Nanobody design against a bacterial DUF1249 domain-containing protein

The surface covered by the nanobody centered on a proline-containing loop between a helix and a strand of the target, a bacterial DUF1249 domain-containing protein. An isoleucine from another loop and part of the C-terminal helix bordered the site. All structures and binding outcomes here came from computed predictions of the interface, and none was measured.

Target sequence: MPHRFDISRIIALLKKNPLTSKVEILTLDEIERRGFYKLRCTLISSKYKLDIKYIKTENDFLYSYQLYANRDVARWDNEPHYPNLRNYPHHYHYKENVSASEFSGEPIEDIKKVFSLVSEIIDSI

Starting nanobody: QVQLQESGGGLVQAGGSLRLSCAASGSSIEGYKAGWYRQAPGKQREFVAISNSDVAYYAGSVKGRFTISRDNAKNTVYLQMNSLEPEDTAVYYCNVRNDTDDYWGQGTQVTVSA

The predicted pose of the binder on its target:
């Protein structure tokens, strides 16, 4: 569970990032202490997009950062499927492999890491 | 409204350096993303560099050789271009943008001879 969750601060951070050309809010559903959020960042090359999903319940916080173009390229998420990886449940999908990621689960911190890694993956933009 | 004027282009030998300037007028560019793009003859415009006040990103082909910067007091964006190669020959365009605005300069020619 992130220390503070503020979707407006997250959206502002995404809009400020130099690699983002457009931020779309696809879903923003909040009821009591629960939330479901889906955002889409179009990147400056326009062929790459970063879809961001958060699911907040009373006891759980799930995130997904999905980089794609015509097909999926990379994903960072914390679905609890890989208990043997370091820093469980955080993990990284790239080129049909799953490996450990160093994400904390705090969106403001992790978004900075995502954009750094995205810039390395799409270095030819 | 913002108007952008590039300068500093020209002819340079391979291995040389140039510094491009993009002077903005009309309004402050503080708070805008600033970037540089380039277009060689017969090719599509490609990304070179972009920044906000905190971070910058570069195309792989220029990383380590080019540096974007800005001076808010002079309302100006810069591109320092070192170790130039013939493949860097292009018209270079300055861009500033935010969520609603997207301003472009007219471009400045950079020609790198072998």
């Amino acid at each position: 569970m992130p220390h503070r969750f503020d979707i407006s601060r997250i959206i502002a951070l995404l809009k400020k990032n130099p690699l983002t050309s457009k931020v779309e809010i696809l879903t923003l559903d909040e009821i009591e202490r629960r939330g479901f959020y889906k955002l889409r960042c179009t990147l400056i090359s326009s062929k790459y997009k970063l879809d961001i999903k958060y699911i907040k319940t009373e006891n759980d916080f799930l995130y997904s950062y999905q980089l794609y173009a015509n097909r999926d390229v990379a994903r960072w998420d914390n679905e609890p499927h890989y208990p043997n990886l370091r820093n469980y449940p955080h993990h990284y999908h790239y080129k049909e492999n799953v490996s450990a990621s160093e994400f904390s689960g705090e969106p403001i911190e992790d978004i900075k890491k995502v954009f750094s890694l995205v810039s390395e993956i799409i270095d030819s933009i | 409204q913002v108007q952008l004027q590039e300068s500093g282009g020209g002819l340079v030998q391979a291995g040389g350096s140039l510094r491009l300037s993009c002077a903005a007028s009309g309004s402050s560019i503080e708070g805008y993303k600033a970037g540089w793009y380039r277009q060689a003859p017969g090719k599509q415009r490609e990304f070179v560099a972009i920044s906000n006040s905190d971070v910058a990103y570069y195309a792989g082909s220029v990383k380590g050789r080019f540096t974007i910067s800005r001076d808010n007091a002079k309302n100006t964006v810069y591109l320092q271009m070192n170790s130039l190669e013939p493949e860097d020959t292009a018209v270079y365009y300055c861009n500033v943008r935010n969520d609603t605005d997207d301003y472009w300069g007219q471009g400045t020619q950079v020609t790198v001879s072998a």

Residues were numbered sequentially along each chain, without an antibody numbering scheme. Each candidate was made from the best design so far, called the parent, and compared with it. All changes were in the nanobody.

K33->Y, in CDR1, ranked lower than the starting design. The lysine had hydrogen-bonded to the backbone of target K15, N17 and T20 and rested against target K16 and P18. With tyrosine, no reliable complex was predicted. A lysine ammonium group can serve several backbone carbonyls at once, which a phenol probably could not reproduce.

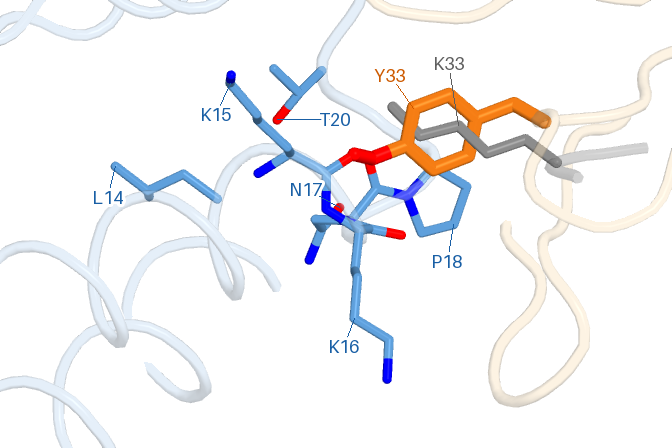
K33->Y near target K15, N17 and T20, with the old side chain in gray, the new one in orange and target residues in blue. The close-ups each come from a single predicted structure, whose polar contacts are dashed; the description keeps to bonds found in a majority of the models.

R97->Y, in CDR3, was predicted to improve binding greatly and became the parent. Arginine had only grazed target S21, whereas tyrosine hydrogen-bonded to the backbone of target P18 and packed against target I44. A ring tipped with a hydroxyl seemed well suited to a spot offering both greasy surface and exposed backbone. Nanobody I50 also gained contact with target L19, and nanobody D99 bonded to the backbone of target V23.

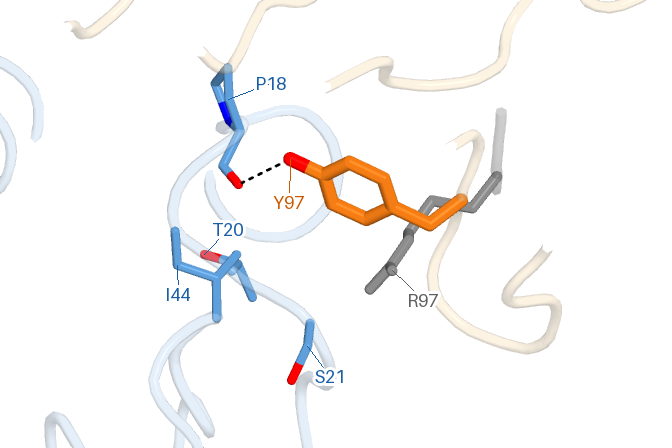
R97->Y with target P18, S21 and I44.

The calculation strongly disfavored N52->Y, in CDR2. Tyrosine lay against target K16 and P18 but gave up the asparagine's hydrogen bond to the K16 backbone. Nanobody F47 also lost target I44, and nanobody D99 lost its bond to target V23, suggesting that the larger side chain had shifted the whole interface.

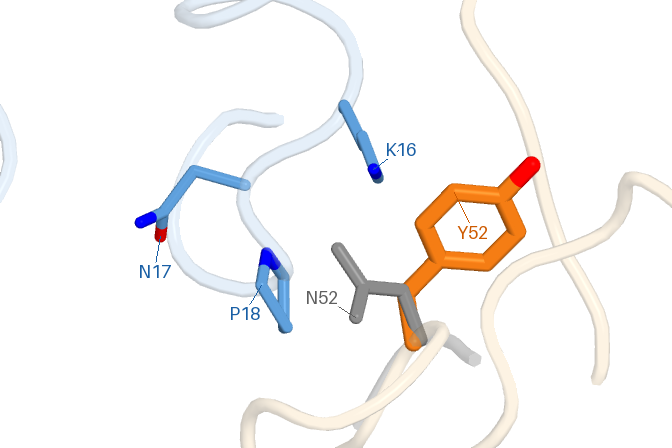
N52->Y beside target K16, N17 and P18.

S51->L, also in CDR2, underperformed badly in silico. Serine had scarcely reached target P18, yet the leucine variant had no dependable docking. The contacts did not explain this, though extra bulk may have disturbed the nanobody's own loop.

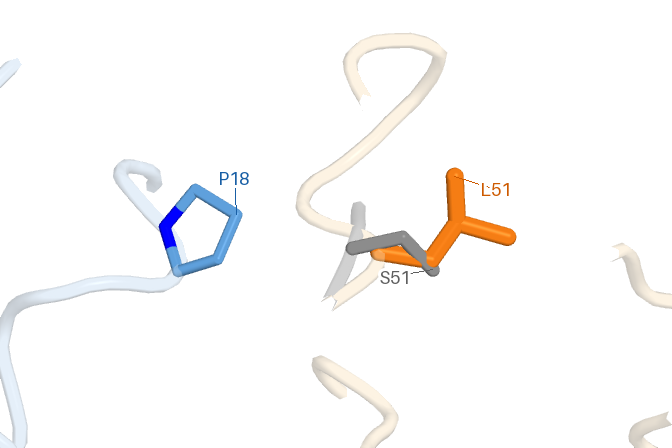
S51->L near target P18, with the variant laid onto the parent's pose.

N52->M/Y97->H ranked far below the parent. The binding mode became uncertain, so no new contacts could be assigned. Methionine lacked the amide that had bonded to the backbone of target K16, and histidine was shorter than the tyrosine that had spanned target P18 and I44. Either change could have been responsible.

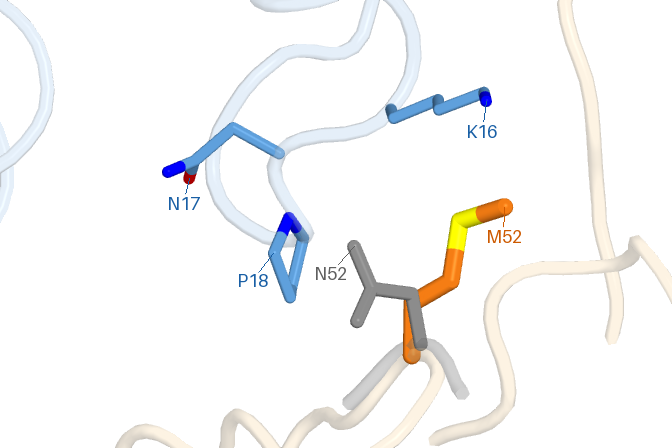
N52->M with target K16, N17 and P18.

I50->Y/S51->V/A59->V, all in CDR2, was predicted to impair binding severely. Nanobody I50 had fitted against target P18, L19 and I44, while S51 and A59 had only skimmed target P18 and D123, respectively. The variant could not be placed with confidence. Crowding by the tyrosine was plausible, but could not be separated from the effects of the valines.

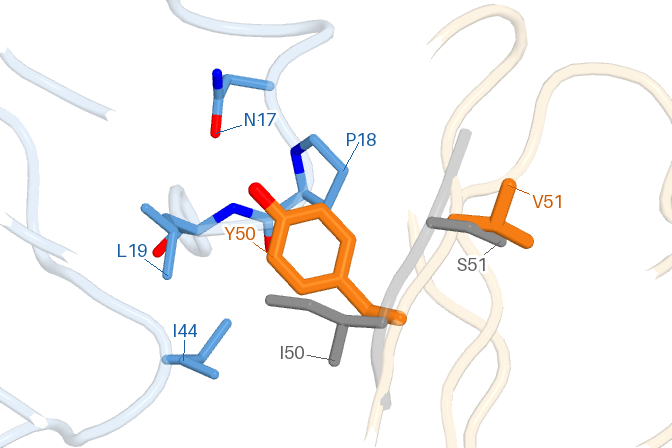
I50->Y/S51->V near target P18, L19 and I44, with the variant overlaid on the parent's pose.

A59->K/D99->N outperformed the parent in silico and replaced it. In CDR2, lysine remained at the fringe of target D123, as alanine had been. In CDR3, asparagine kept the bond to the backbone of target V23 and added packing against target K15, while nanobody Y57 lost its packing on target N17. An amide can donate as well as accept hydrogen bonds, which may have suited the strand, but neither change was tested alone.

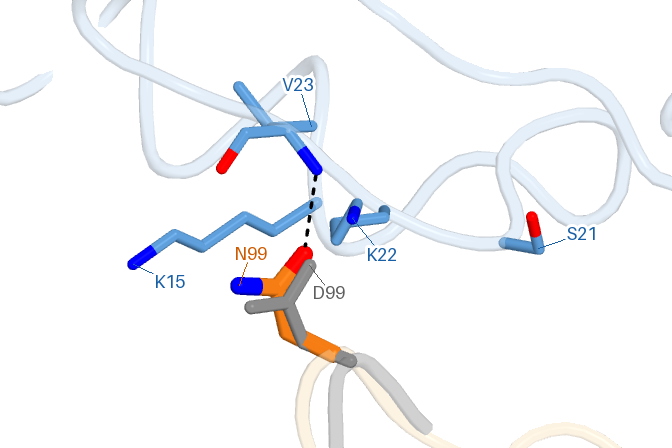
D99->N among target K15, K22 and V23.

S51->A/N99->F was heavily disfavored by the calculation. Alanine stayed as marginal to target P18 as serine had been. Phenylalanine leaned on target K22 but lost the K15 contact and the V23 backbone bond, which its ring could not supply. Nanobody K33 also lost a hydrogen bond to target T20, and nanobody F47 left target I44. The contacts pointed toward position 99, without isolating it.

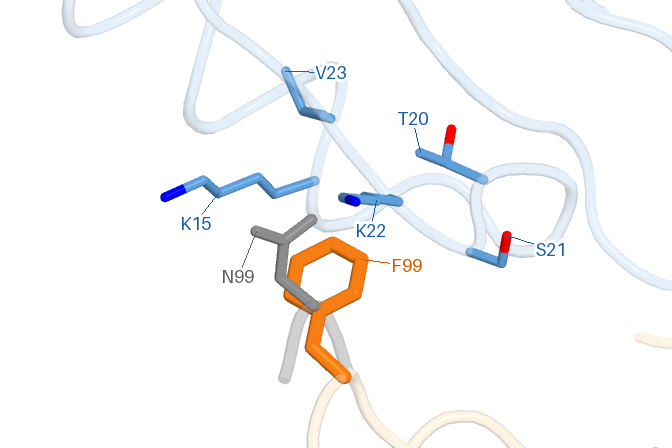
N99->F with target K15, K22 and V23.

For K33->R/Y97->F/N99->G, the ranking fell sharply. No credible complex emerged. Arginine replaced the compact ammonium group held by the target loop with a broad, flat one, phenylalanine lacked the hydroxyl for the backbone of target P18, and glycine had no side chain to offer target K15 or V23. Their separate costs remained unknown.

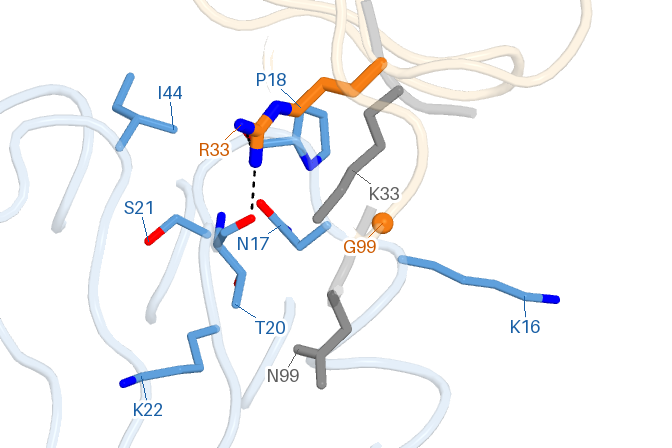
K33->R/N99->G near target N17, P18, T20 and K22.

N52->K/N99->D underperformed by a wide margin in silico. The model gave no trustworthy placement. Aspartate at 99 had been compatible with docking in earlier parents, so the likelier cause was the long, charged lysine replacing the amide beside target K16, itself positive. The paired changes left this unproven.

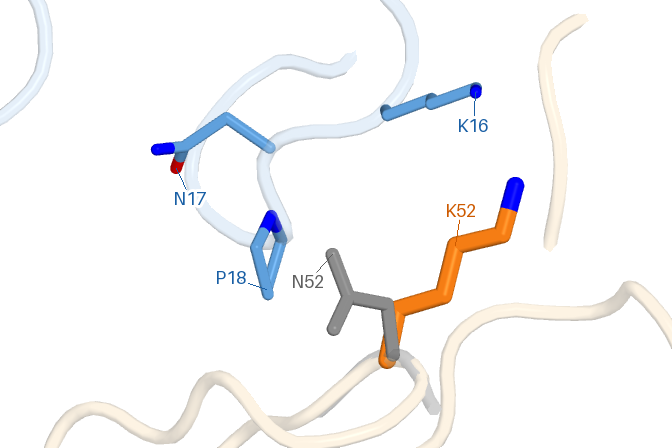
N52->K beside target K16, N17 and P18.

I50->A/V55->I/Y57->F, in CDR2, was favored by the calculation and carried forward as the parent. Alanine kept target P18 but released L19 and I44, and isoleucine covered P18 as valine had. Phenylalanine gave up the tyrosine's hydrogen bond to target N17, retained P18, L19 and S119, and reached F115. Nanobody K33 also regained contact with target K16. A smaller residue at 50 may have let the ring settle onto this largely hydrophobic patch, although the gain belonged to the set as a whole.

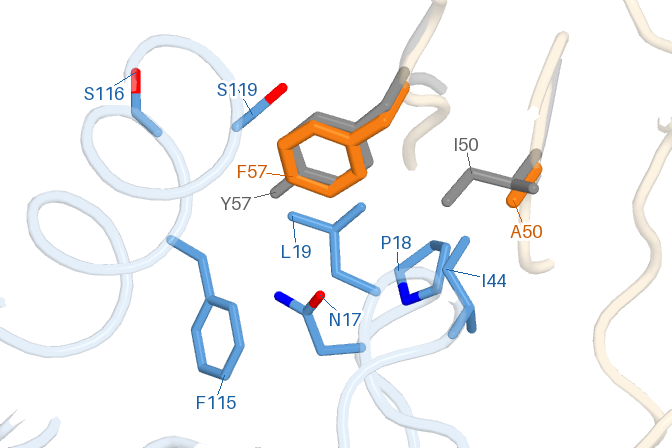
Y57->F/I50->A with target P18, L19, I44, F115 and S119.

F57->T/Y97->N was predicted to weaken binding considerably. Threonine only brushed target P18 and S119, leaving L19 and F115, while asparagine touched target S21 in place of P18 and I44. Nanobody N99 lost target K22 and V23. New contacts, including a salt bridge from nanobody D54 to target K16, apparently did not make up for removing both rings.

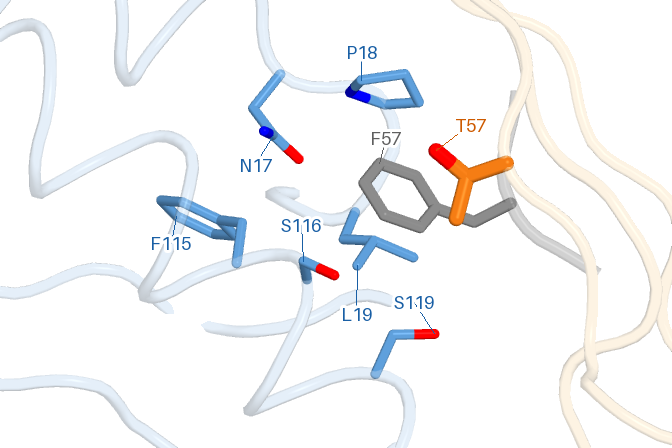
F57->T facing target P18, L19, F115 and S119.

K33->L/S51->D ranked much lower than the parent. The prediction settled on no convincing arrangement. Leucine could not donate the lysine's hydrogen bonds to the target loop, and aspartate put a charge where serine had hardly met target P18. Both were possible causes.

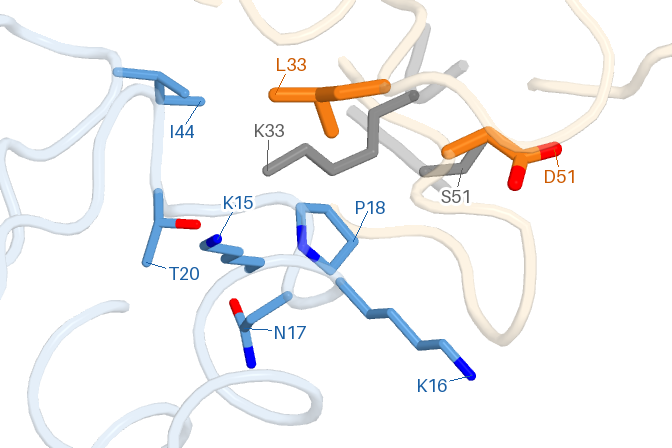
K33->L/S51->D near target K15, N17, P18 and T20, with the variant superimposed on the parent's pose.

N99->Q left predicted binding essentially unchanged, and the parent was kept. Like asparagine, glutamine packed against target K15 and K22 and hydrogen-bonded to the backbone of V23. This spot appeared to accept an amide at either length.

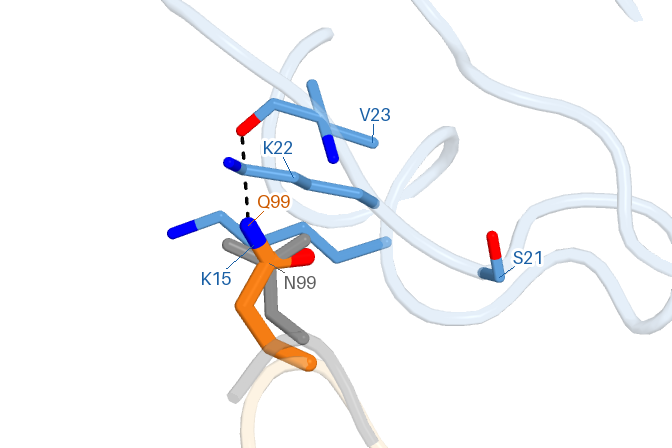
N99->Q among target K15, K22 and V23.

The calculation disfavored N52->L. Leucine touched target K16 but lost the backbone hydrogen bond and the packing against P18. Because leucine is close to asparagine in size, the result suggested that the polar amide itself mattered, consistent with the earlier replacements at this position.

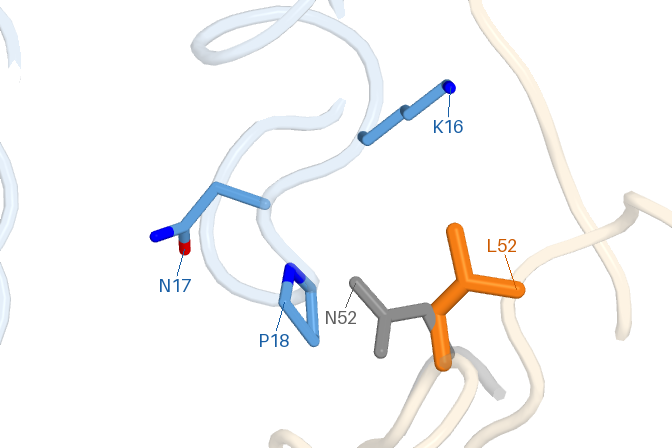
N52->L beside target K16, N17 and P18.

A50->L underperformed in silico. Leucine kept target P18 and added I44, and nanobody K59 formed a salt bridge with target D123. These added contacts did not explain the decline, although the larger side chain may have strained the fit around the proline.

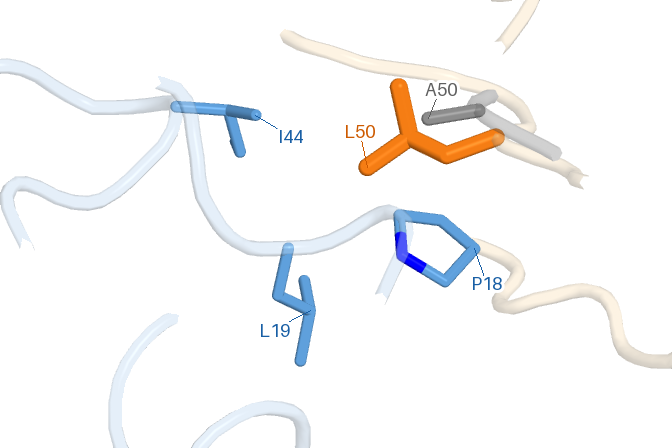
A50->L with target P18, L19 and I44.

K33->Y, made this time in the current parent, was predicted to impair binding drastically. The lysine had bonded to the backbone of target K15, N17 and T20, and the tyrosine variant again lacked a reliable pose. The changes accumulated elsewhere had apparently not made this lysine dispensable.

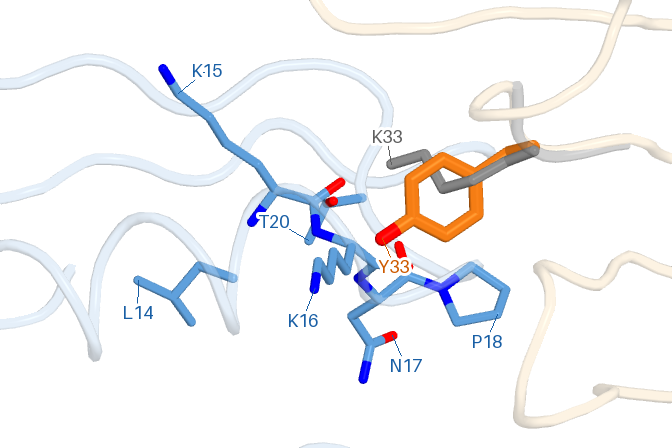
K33->Y near target K15, N17 and T20, with the variant laid onto the parent's pose.

The best design overall carried I50->A/V55->I/Y57->F/A59->K/R97->Y/D99->N. It ranked far higher than the starting nanobody, and its interface was predicted with confidence.

Final nanobody: QVQLQESGGGLVQAGGSLRLSCAASGSSIEGYKAGWYRQAPGKQREFVAASNSDIAFYKGSVKGRFTISRDNAKNTVYLQMNSLEPEDTAVYYCNVYNNTDDYWGQGTQVTVSA

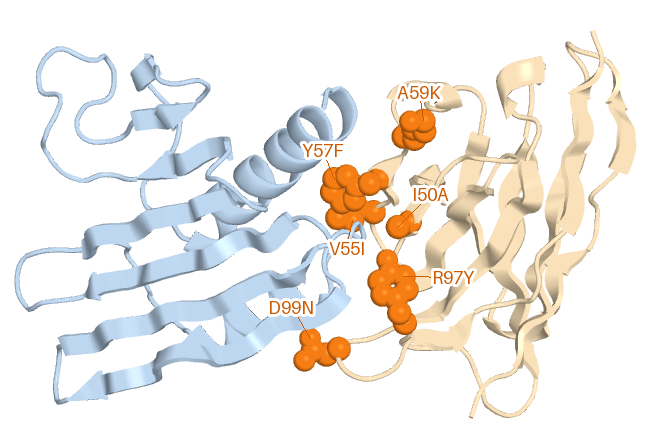
The whole final complex, with the target in pale blue, the nanobody in pale orange and side chains that differ from the start as orange spheres.

Taken together, the predictions favored a binder that hydrogen-bonded to the target's exposed backbone while surrounding target P18 with nonpolar surface. The preferred polar groups on the nanobody were lysine at 33 for the target's K15 to T20 stretch, asparagine at 52 for target K16, and an asparagine or glutamine at 99 for target V23. Tyrosine at 97, bridging target P18 and I44, gave the only gain traced to a single change. The favored hydrophobic face combined F57 against target P18, L19, F115 and S119 with a small A50, an aliphatic residue at 55 and framework F47 against target I44. At the rim, the backbone of nanobody G60 bonded to target D123.

The calculations argued against replacing nanobody K33 or N52, putting leucine at 50 or 51, or removing the rings at 57 and 97 together. Added bulk and new salt bridges did not reliably raise predicted binding, and every candidate that gave up one of the side-chain bonds to the target's backbone ranked lower.